# Reading substitutions in an antibody designed against a tetracycline repressor-like protein

The target is a tetracycline repressor-like C-terminal group 31 domain-containing protein from Micromonosporaceae, possibly represented here by just one domain.

Target sequence: MLDRWLSTGRARTLARYACLLEAVHRPELRPILDHGTVLRVQARDLLARAGAPDPRRQGDQFVAFVDGLLFDRLVGAGALSAPPAGSAESRADLRSAVRTLLRAFTGG

The site is almost entirely helical, mixing hydrophobic side chains with many arginines. The binder is an antibody Fv, made of heavy chain (HC) and light chain (LC) variable domains.

Starting design: VH: QVQLVQSGAEVKKPGSSVKVSCKASGGDSDFYVFHWVRQAPGQGLEWMGGILLILGTTDYNQRFKGRVTITADESTSTAYMELSSLRSEDTAVYYCARQDFLLMIPEDKEYWGQGTLVTVSS VL: DIVMTQTPLSLSVTPGQPASISCRSSQSVVDPYGNALLHWYLQKPGQSPQLLIYFLSNRASGVPDRFSGSGSGTDFTLKISRVEAEDVGVYYCMQALGGLMTFGQGTKLEIK

Backbone model:
């Protein structure tokens, strides 16, 4: 559940983004990006199962879009307007967004 | 924590069909696949197919193409597997498994049902 | 179709001794980042299969550190540094490249 990363996992999610931003300035932190390759494998598998025509590239894009959504909900304008994290409304909203993304990659 | 509960054992005649259910309780991932895996007596594991629940898209092992149909009801978190034109060699324990996709942490979450014995005999 | 071949198919081990199980795939299961979509399962007598090792070498939750996975390309190995009585069962390798699961034939581990 993506909503979990905005609610019970909020601190961890914020720490992840802070580390990624800091790695721009501190090259010794670049190896932190290595754990992201497993997430990319999972996303590529997900996109292949969804019927996407280019699951390798589109899985990578999917992760980037989900990161953008979560970042906006945590620190962007979405933090002001989105349903409260942990609510049924937030879970439904995030599920709808993901369904839309997957359909966009599959032509459906 | 996710728990998978499958429907009960069945005895079927050759040429008939069987439909096994797998109901998930708990868990809140938006991205998961139900897999069906069978095991004939004294034999190994054989993947039959799977369904990505959020879209309803399916993949099948070509060995079962045309005889297996996998469906799901997203509102009840239940997957179904129907195997048609049953033969004696289809006697097996049929397992469902749920693979959850985590997008933020590289952990593999996988859950297995208790298995459903399907016996095909004349 | 990808074929997964395990050797040996049966293994009898004295308690406390190491064990090694090989798995060979007919095609590479390694992605461009070096991640192998190769998993290991244990089915204990009378139980459902359980995930043991995922993505080549990562232990699933609750799996003891005496279990380790390794390999590259098409050749993979599961090692148990010191076999215990609770380790009896059938071990399967499984590849998941492209979302299609293919199991090896299984390796039955018994205690001498």
């Amino acid at each position: 559940m993506l909503d979990r990363w905005l609610s019970t996992g909020r601190a961890r999610t914020l720490a992840r983004y802070a580390c990624l931003l800091e790695a721009v300035h501190r090259p010794e932190l670049r190896p932190i990006l290595d754990h992201g390759t497993v997430l990319r494998v999972q996303a590529r598998d997900l996109l292949a199962r969804a019927g996407a025509p280019d699951p390798r590239r589109q899985g990578d894009q999917f992760v980037a879009f989900v990161d953008g959504l979560l970042f906006d909900r945590l620190v962007g304008a979405g933090a002001l307007s989105a349903p409260p994290a942990g609510s049924a409304e937030s879970r439904a909203d995030l599920r709808s967004a993901v369904r839309t993304l997957l359909r966009a990659f599959t032509g459906g | 924590q996710v728990q998978l509960v499958q429907s009960g054992a069945e005895v079927k005649k050759p040429g008939s069909s069987v439909k096994v259910s797998c109901k998930a309780s708990g868990g809140d991932s938006d991205f998961y696949v139900f897999h069906w895996v069978r095991q004939a007596p004294g034999q190994g594991l054989e993947w039959m197919g799977g369904i990505l629940l959020i879209l309803g898209t399916t993949d099948y092992n070509q060995r079962f193409k045309g005889r297996v149909t996998i469906t799901a009801d997203e509102s009840t978190s239940t997957a179904y597997m129907e195997l048609s034109s049953l033969r004696s060699e289809d006697t097996a324990v049929y397992y469902c498994a749920r693979q959850d996709f985590l997008l933020m942490i590289p952990e593999d979450k996988e859950y297995w049902g208790q298995g459903t014995l399907v016996t095909v005999s004349s | 179709d990808i074929v997964m071949t395990q050797t040996p198919l049966s293994l009898s081990v004295t308690p406390g001794q190491p064990a090694s199980i090989s798995c060979r795939s007919s095609q590479s299961v390694v992605d461009p980042y070096g991640n192998a979509l190769l998993h290991w399962y244990l089915q204990k007598p009378g139980q459902s299969p359980q995930l043991l090792i995922y993505f080549l070498s990562n232990r699933a939750s609750g799996v003891p550190d005496r279990f380790s996975g390794s390999g590259s390309g098409t050749d993979f190995t599961l090692k148990i540094s010191r076999v215990e009585a609770e380790d009896v069962g059938v071990y399967y390798c499984m590849q998941a490249l492209g979302g299609l699961m293919t199991f090896g034939q299984g390796t039955k581990l018994e205690i001498k």

Numbering is sequential along each chain, and residues without an HC or LC label belong to the target. All structures and effects on binding here are computational predictions, not measurements. Each design is built on and compared with the reference, the best design so far.

## Design 1: HC L52I

Problem: HC L52, in CDR-H2, rests against target L46 and A50. Is the isoleucine variant predicted to bind less or more avidly than the reference?

Solution: Far less avidly. No reliable binding pose emerges. Moving the side chain's branch nearer the backbone may disturb the loop's fit in this particular binder.

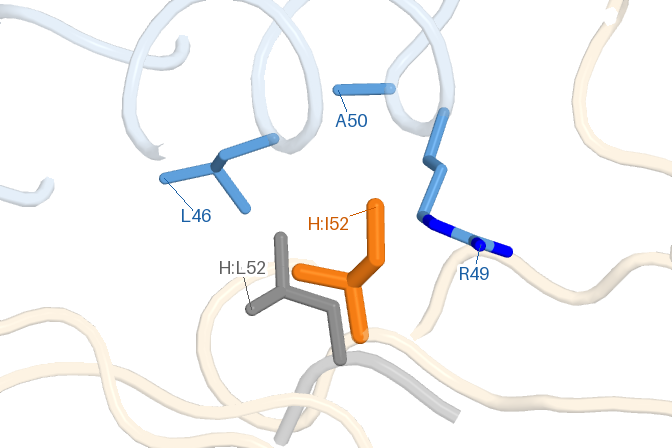
HC L52I is shown with target L46, R49 and A50, with the old side chain gray, the new one orange and the target blue. These views use one predicted model apiece and draw its polar contacts as dashes; a bond that most other predictions lack is treated as absent in the text.

## Design 2: HC Q99D

Problem: HC Q99, in CDR-H3, only grazes D45 and R49. Should we expect aspartate to leave binding intact, or change it?

Solution: Predicted binding changes greatly for the worse, and the binder's placement becomes uncertain. Aspartate might repel D45 or be too short to support the loop.

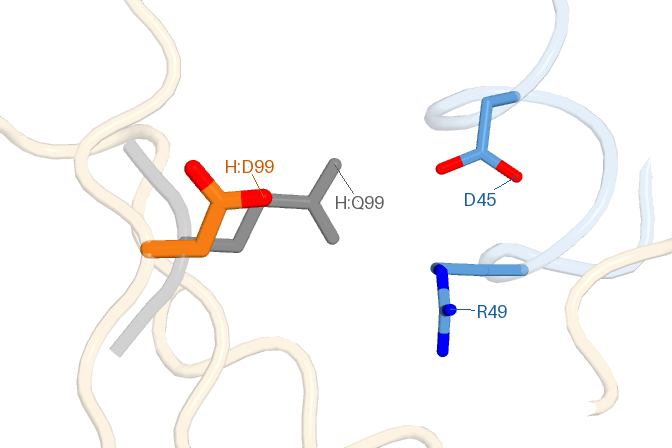
HC Q99D is shown with target D45 and R49.

## Design 3: HC V33W

Problem: HC V33, in CDR-H1, lies against R49. Does tryptophan make the binder stick better?

Solution: No, predicted binding is worse. There is no dependable pose to inspect, but the large ring may not fit where valine does.

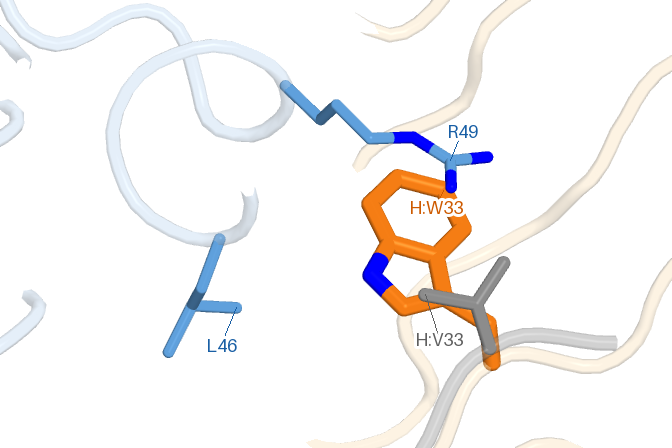
HC V33W is shown with target L46 and R49.

## Design 4: LC N35T

Problem: LC N35, in CDR-L1, contacts V41. Does the threonine variant bind less or more avidly in the prediction?

Solution: About equally avidly, so the substitution is not kept. Threonine still meets V41, and LC P32 gains contact with R56. Either small polar side chain seems adequate.

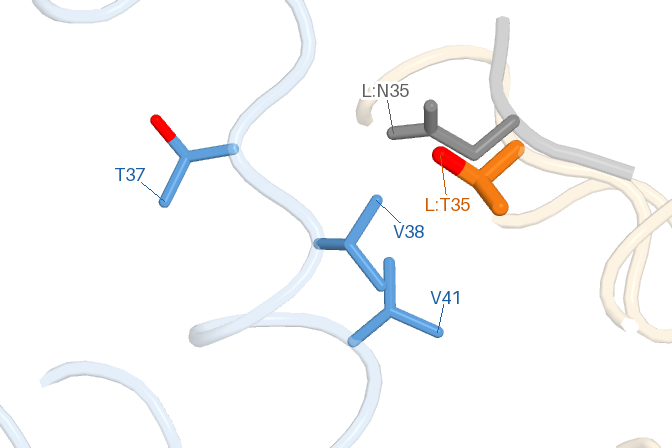
LC N35T is shown with target T37, V38 and V41.

## Design 5: HC P106F

Problem: HC P106, in CDR-H3, nestles against V38 and L39. Should we expect phenylalanine to preserve binding, or alter it?

Solution: Predicted binding changes for the worse. Phenylalanine leaves that hydrophobic patch and only brushes R12, although HC D108 gains a hydrogen bond to Q42. Proline's compact, rigid ring probably helps seat the loop.

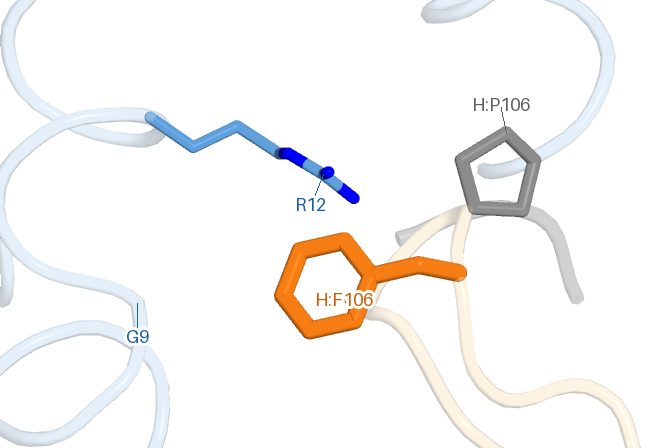
HC P106F is shown with target G9 and R12, with the old binder laid onto the new pose.

## Design 6: LC D31T

Problem: LC D31, in CDR-L1, makes only glancing contact with V41. Does threonine improve the binder's grip?

Solution: No, computed binding is far worse, with no trustworthy pose. The faint original contact does not explain this. Aspartate may shape the loop or complement nearby R44.

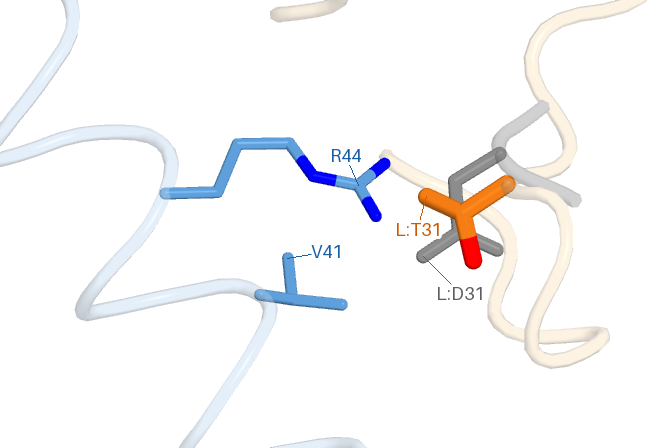
LC D31T is shown with target V41 and R44.

## Design 7: HC I105W

Problem: HC I105, in CDR-H3, leans on W5. Is the tryptophan variant expected to bind less or more avidly?

Solution: About equally avidly, so the reference stands. Tryptophan keeps the W5 contact and also reaches R12, suggesting room for bulk but little reward for it.

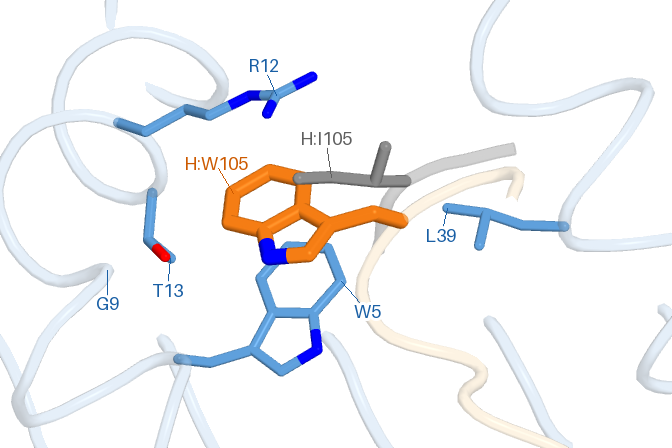
HC I105W is shown with target residues including W5 and R12.

## Design 8: HC F101L

Problem: HC F101, in CDR-H3, spans D45, L46 and R49. Should leucine leave binding intact, or change it?

Solution: Modelled binding changes for the worse. Leucine retains only L46, while neighbouring HC L102 picks up A43, L46 and F62. The broad aromatic ring probably covers this helix better than the rearranged leucines do.

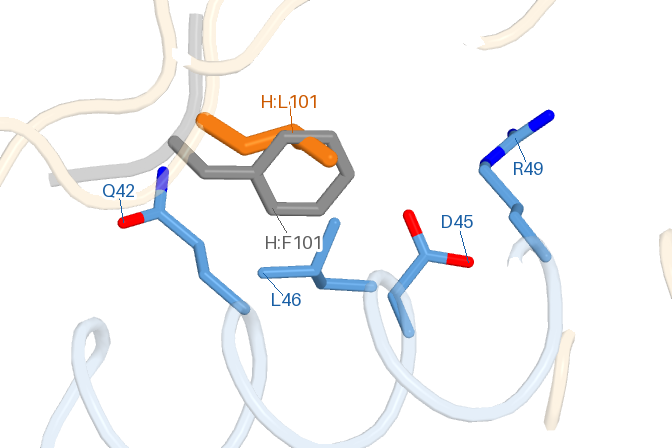
HC F101L is shown with target Q42, D45, L46 and R49.

## Design 9: HC L103P

Problem: HC L103, in CDR-H3, sits against L2 and F62. Does proline help the binder stick?

Solution: No, predicted binding is far worse, and the complex cannot be modelled with confidence. Proline likely sacrifices hydrophobic reach while constraining the backbone.

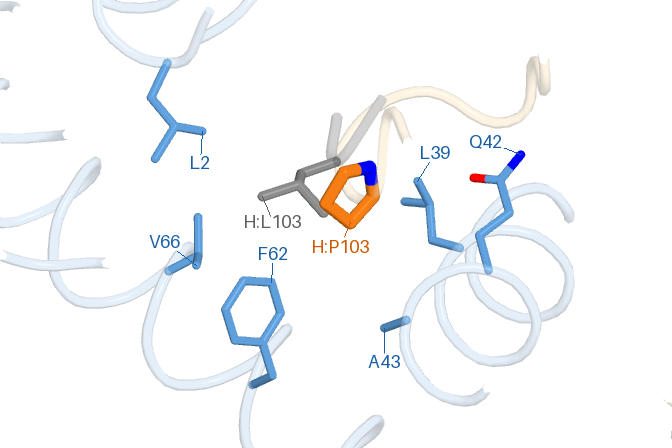
HC L103P is shown with target residues including L2, F62 and V66.

## Design 10: HC T57W

Problem: HC T57, in CDR-H2, hydrogen-bonds to the backbone of R49. Is the tryptophan variant predicted to bind less or more avidly?

Solution: Far less avidly, with no convincing placement on the target. Tryptophan removes the hydroxyl and may crowd a close approach to the target backbone.

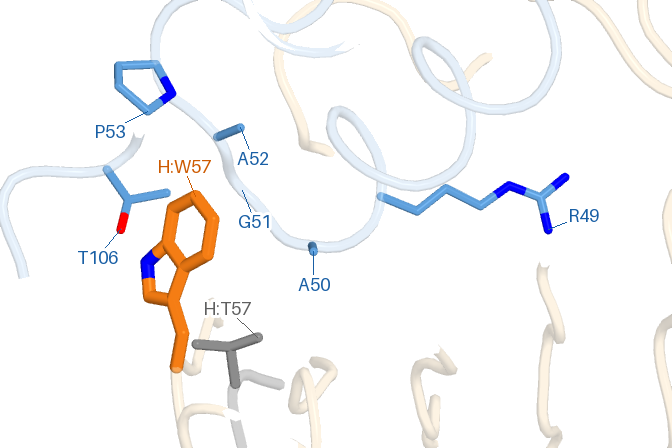
HC T57W is shown with target residues including R49 and A50.

## Design 11: HC M104E

Problem: HC M104, in CDR-H3, contacts W5 and L70. Should we expect glutamate to leave binding intact, or change it?

Solution: Predicted binding stays roughly intact, and the substitution is not kept. Glutamate touches M1 and W5 and forms salt bridges with R4 and R12. HC L103 gains contact with Q42 and LC P32 with R56, while HC D30 stops packing against R95. The new charge pairs may simply offset the lost hydrophobic contact with L70.

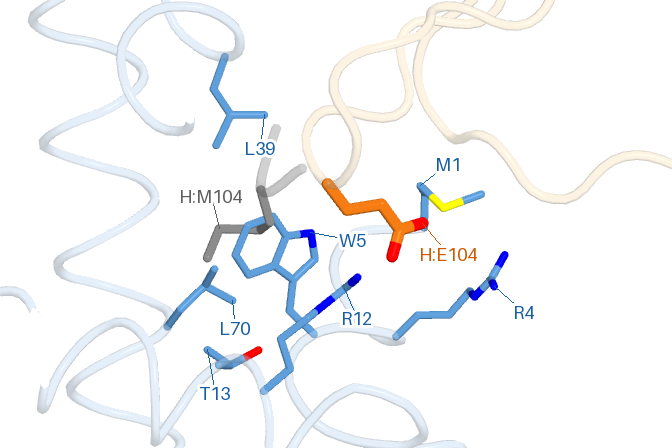
HC M104E is shown with target residues including R4, W5, R12 and L70.

## Design 12: HC D108L

Problem: HC D108, in CDR-H3, has no consistent contact with the target. Does leucine make the binder stick better?

Solution: Yes, predicted binding improves, and this design becomes the reference. Leucine merely skims Q42, so direct contacts do not explain the gain. Removing the charge might favor the loop's bound shape.

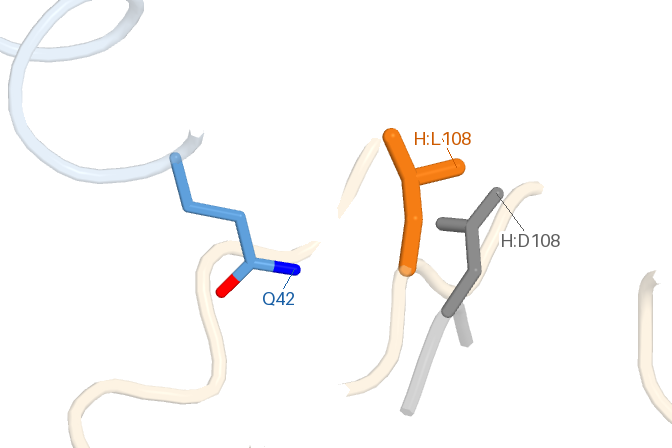
HC D108L is shown with target Q42.

## Design 13: HC L102D

Problem: In the reference carrying HC D108L, the CDR-H3 residue HC L102 lightly touches Q42. Is the aspartate variant predicted to bind less or more avidly?

Solution: More avidly, so the substitution is carried forward. Aspartate forms a salt bridge with R4, and its backbone hydrogen-bonds to Q42. HC D30 gains a hydrogen bond to the backbone of L2, and HC F31 meets L46 and F62. Packing is lost between HC D30 and R95 and between HC M104 and V66, as is a backbone hydrogen bond from HC L103 to W5. Charge pairing probably helps, though the wider rearrangement may contribute.

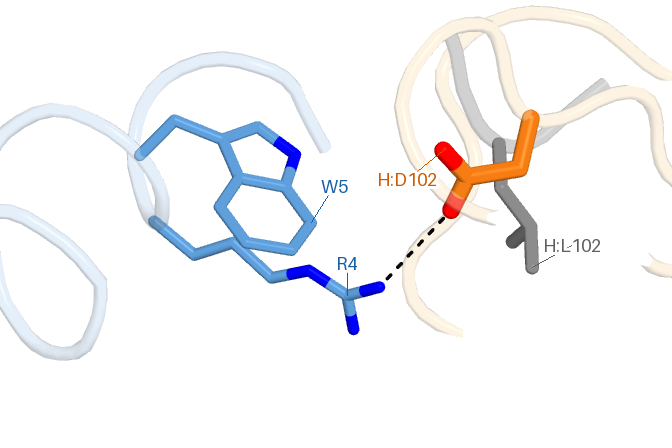
HC L102D is shown with target R4 and W5.

## Design 14: HC L52I

Problem: With HC D108L and HC L102D in place, HC L52 in CDR-H2 still rests against L46 and A50. Should we expect isoleucine to leave binding intact, or change it?

Solution: Predicted binding changes for the better, giving a new reference. Isoleucine keeps L46 and A50 and adds R49. HC S29 and HC D30 gain hydrogen bonds to the backbone of M1, and HC D30 settles against L2 but loses its R95 salt bridge. HC F31 and HC I54 lose contact with target L102.

The same substitution fares far worse in Design 1. The CDR-H3 changes may reseat the binder so that isoleucine fits, but these designs do not show which change is responsible.

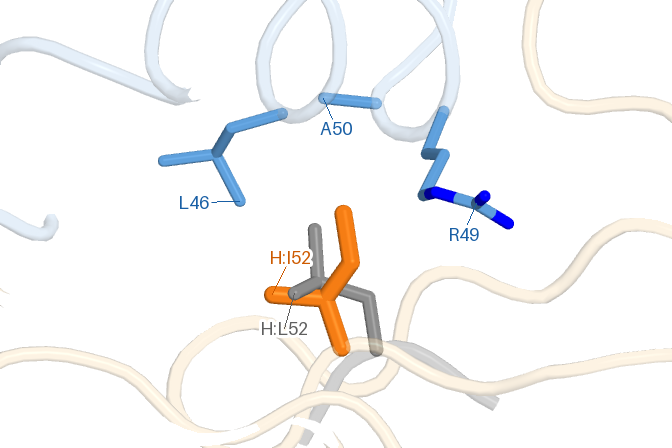
HC L52I is shown with target L46, R49 and A50.

## What the target wants from a binder

The best design combines HC L52I, HC L102D and HC D108L. It is predicted to bind far better than the start, with a confidently modelled interface.

Best design: VH: QVQLVQSGAEVKKPGSSVKVSCKASGGDSDFYVFHWVRQAPGQGLEWMGGIILILGTTDYNQRFKGRVTITADESTSTAYMELSSLRSEDTAVYYCARQDFDLMIPELKEYWGQGTLVTVSS VL: DIVMTQTPLSLSVTPGQPASISCRSSQSVVDPYGNALLHWYLQKPGQSPQLLIYFLSNRASGVPDRFSGSGSGTDFTLKISRVEAEDVGVYYCMQALGGLMTFGQGTKLEIK

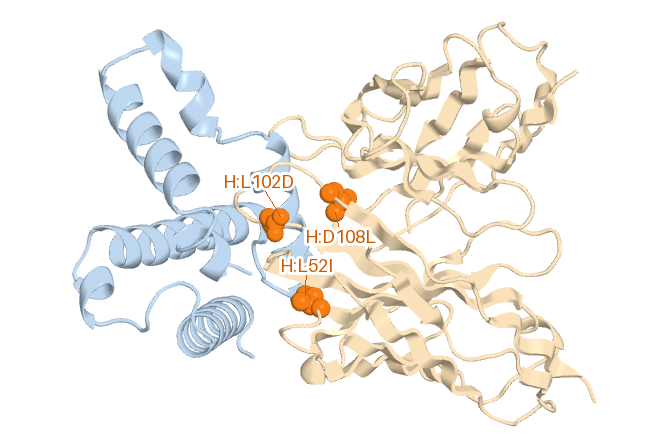
The whole complex is shown with the target pale blue, the binder pale orange and the side chains that differ from the start as orange spheres.

The predictions favor a CDR-H3 that covers the hydrophobic surface: an aromatic ring at HC 101 against L46, leucine at HC 103 against F62, and proline at HC 106 against V38 and L39. They also favor aspartate at HC 102, facing R4, and leucine over aspartate at HC 108.

Near L46, R49 and A50, they favor a branched aliphatic side chain at HC 52, with the choice between leucine and isoleucine depending on the rest of the binder. HC 33 and HC 57 do better with their small side chains than with tryptophan.

HC 104, HC 105 and LC 35 tolerate the alternatives tried, without clear predicted gain. The predictions argue against proline at HC 103, and for keeping HC Q99 and LC D31 despite their faint starting contacts.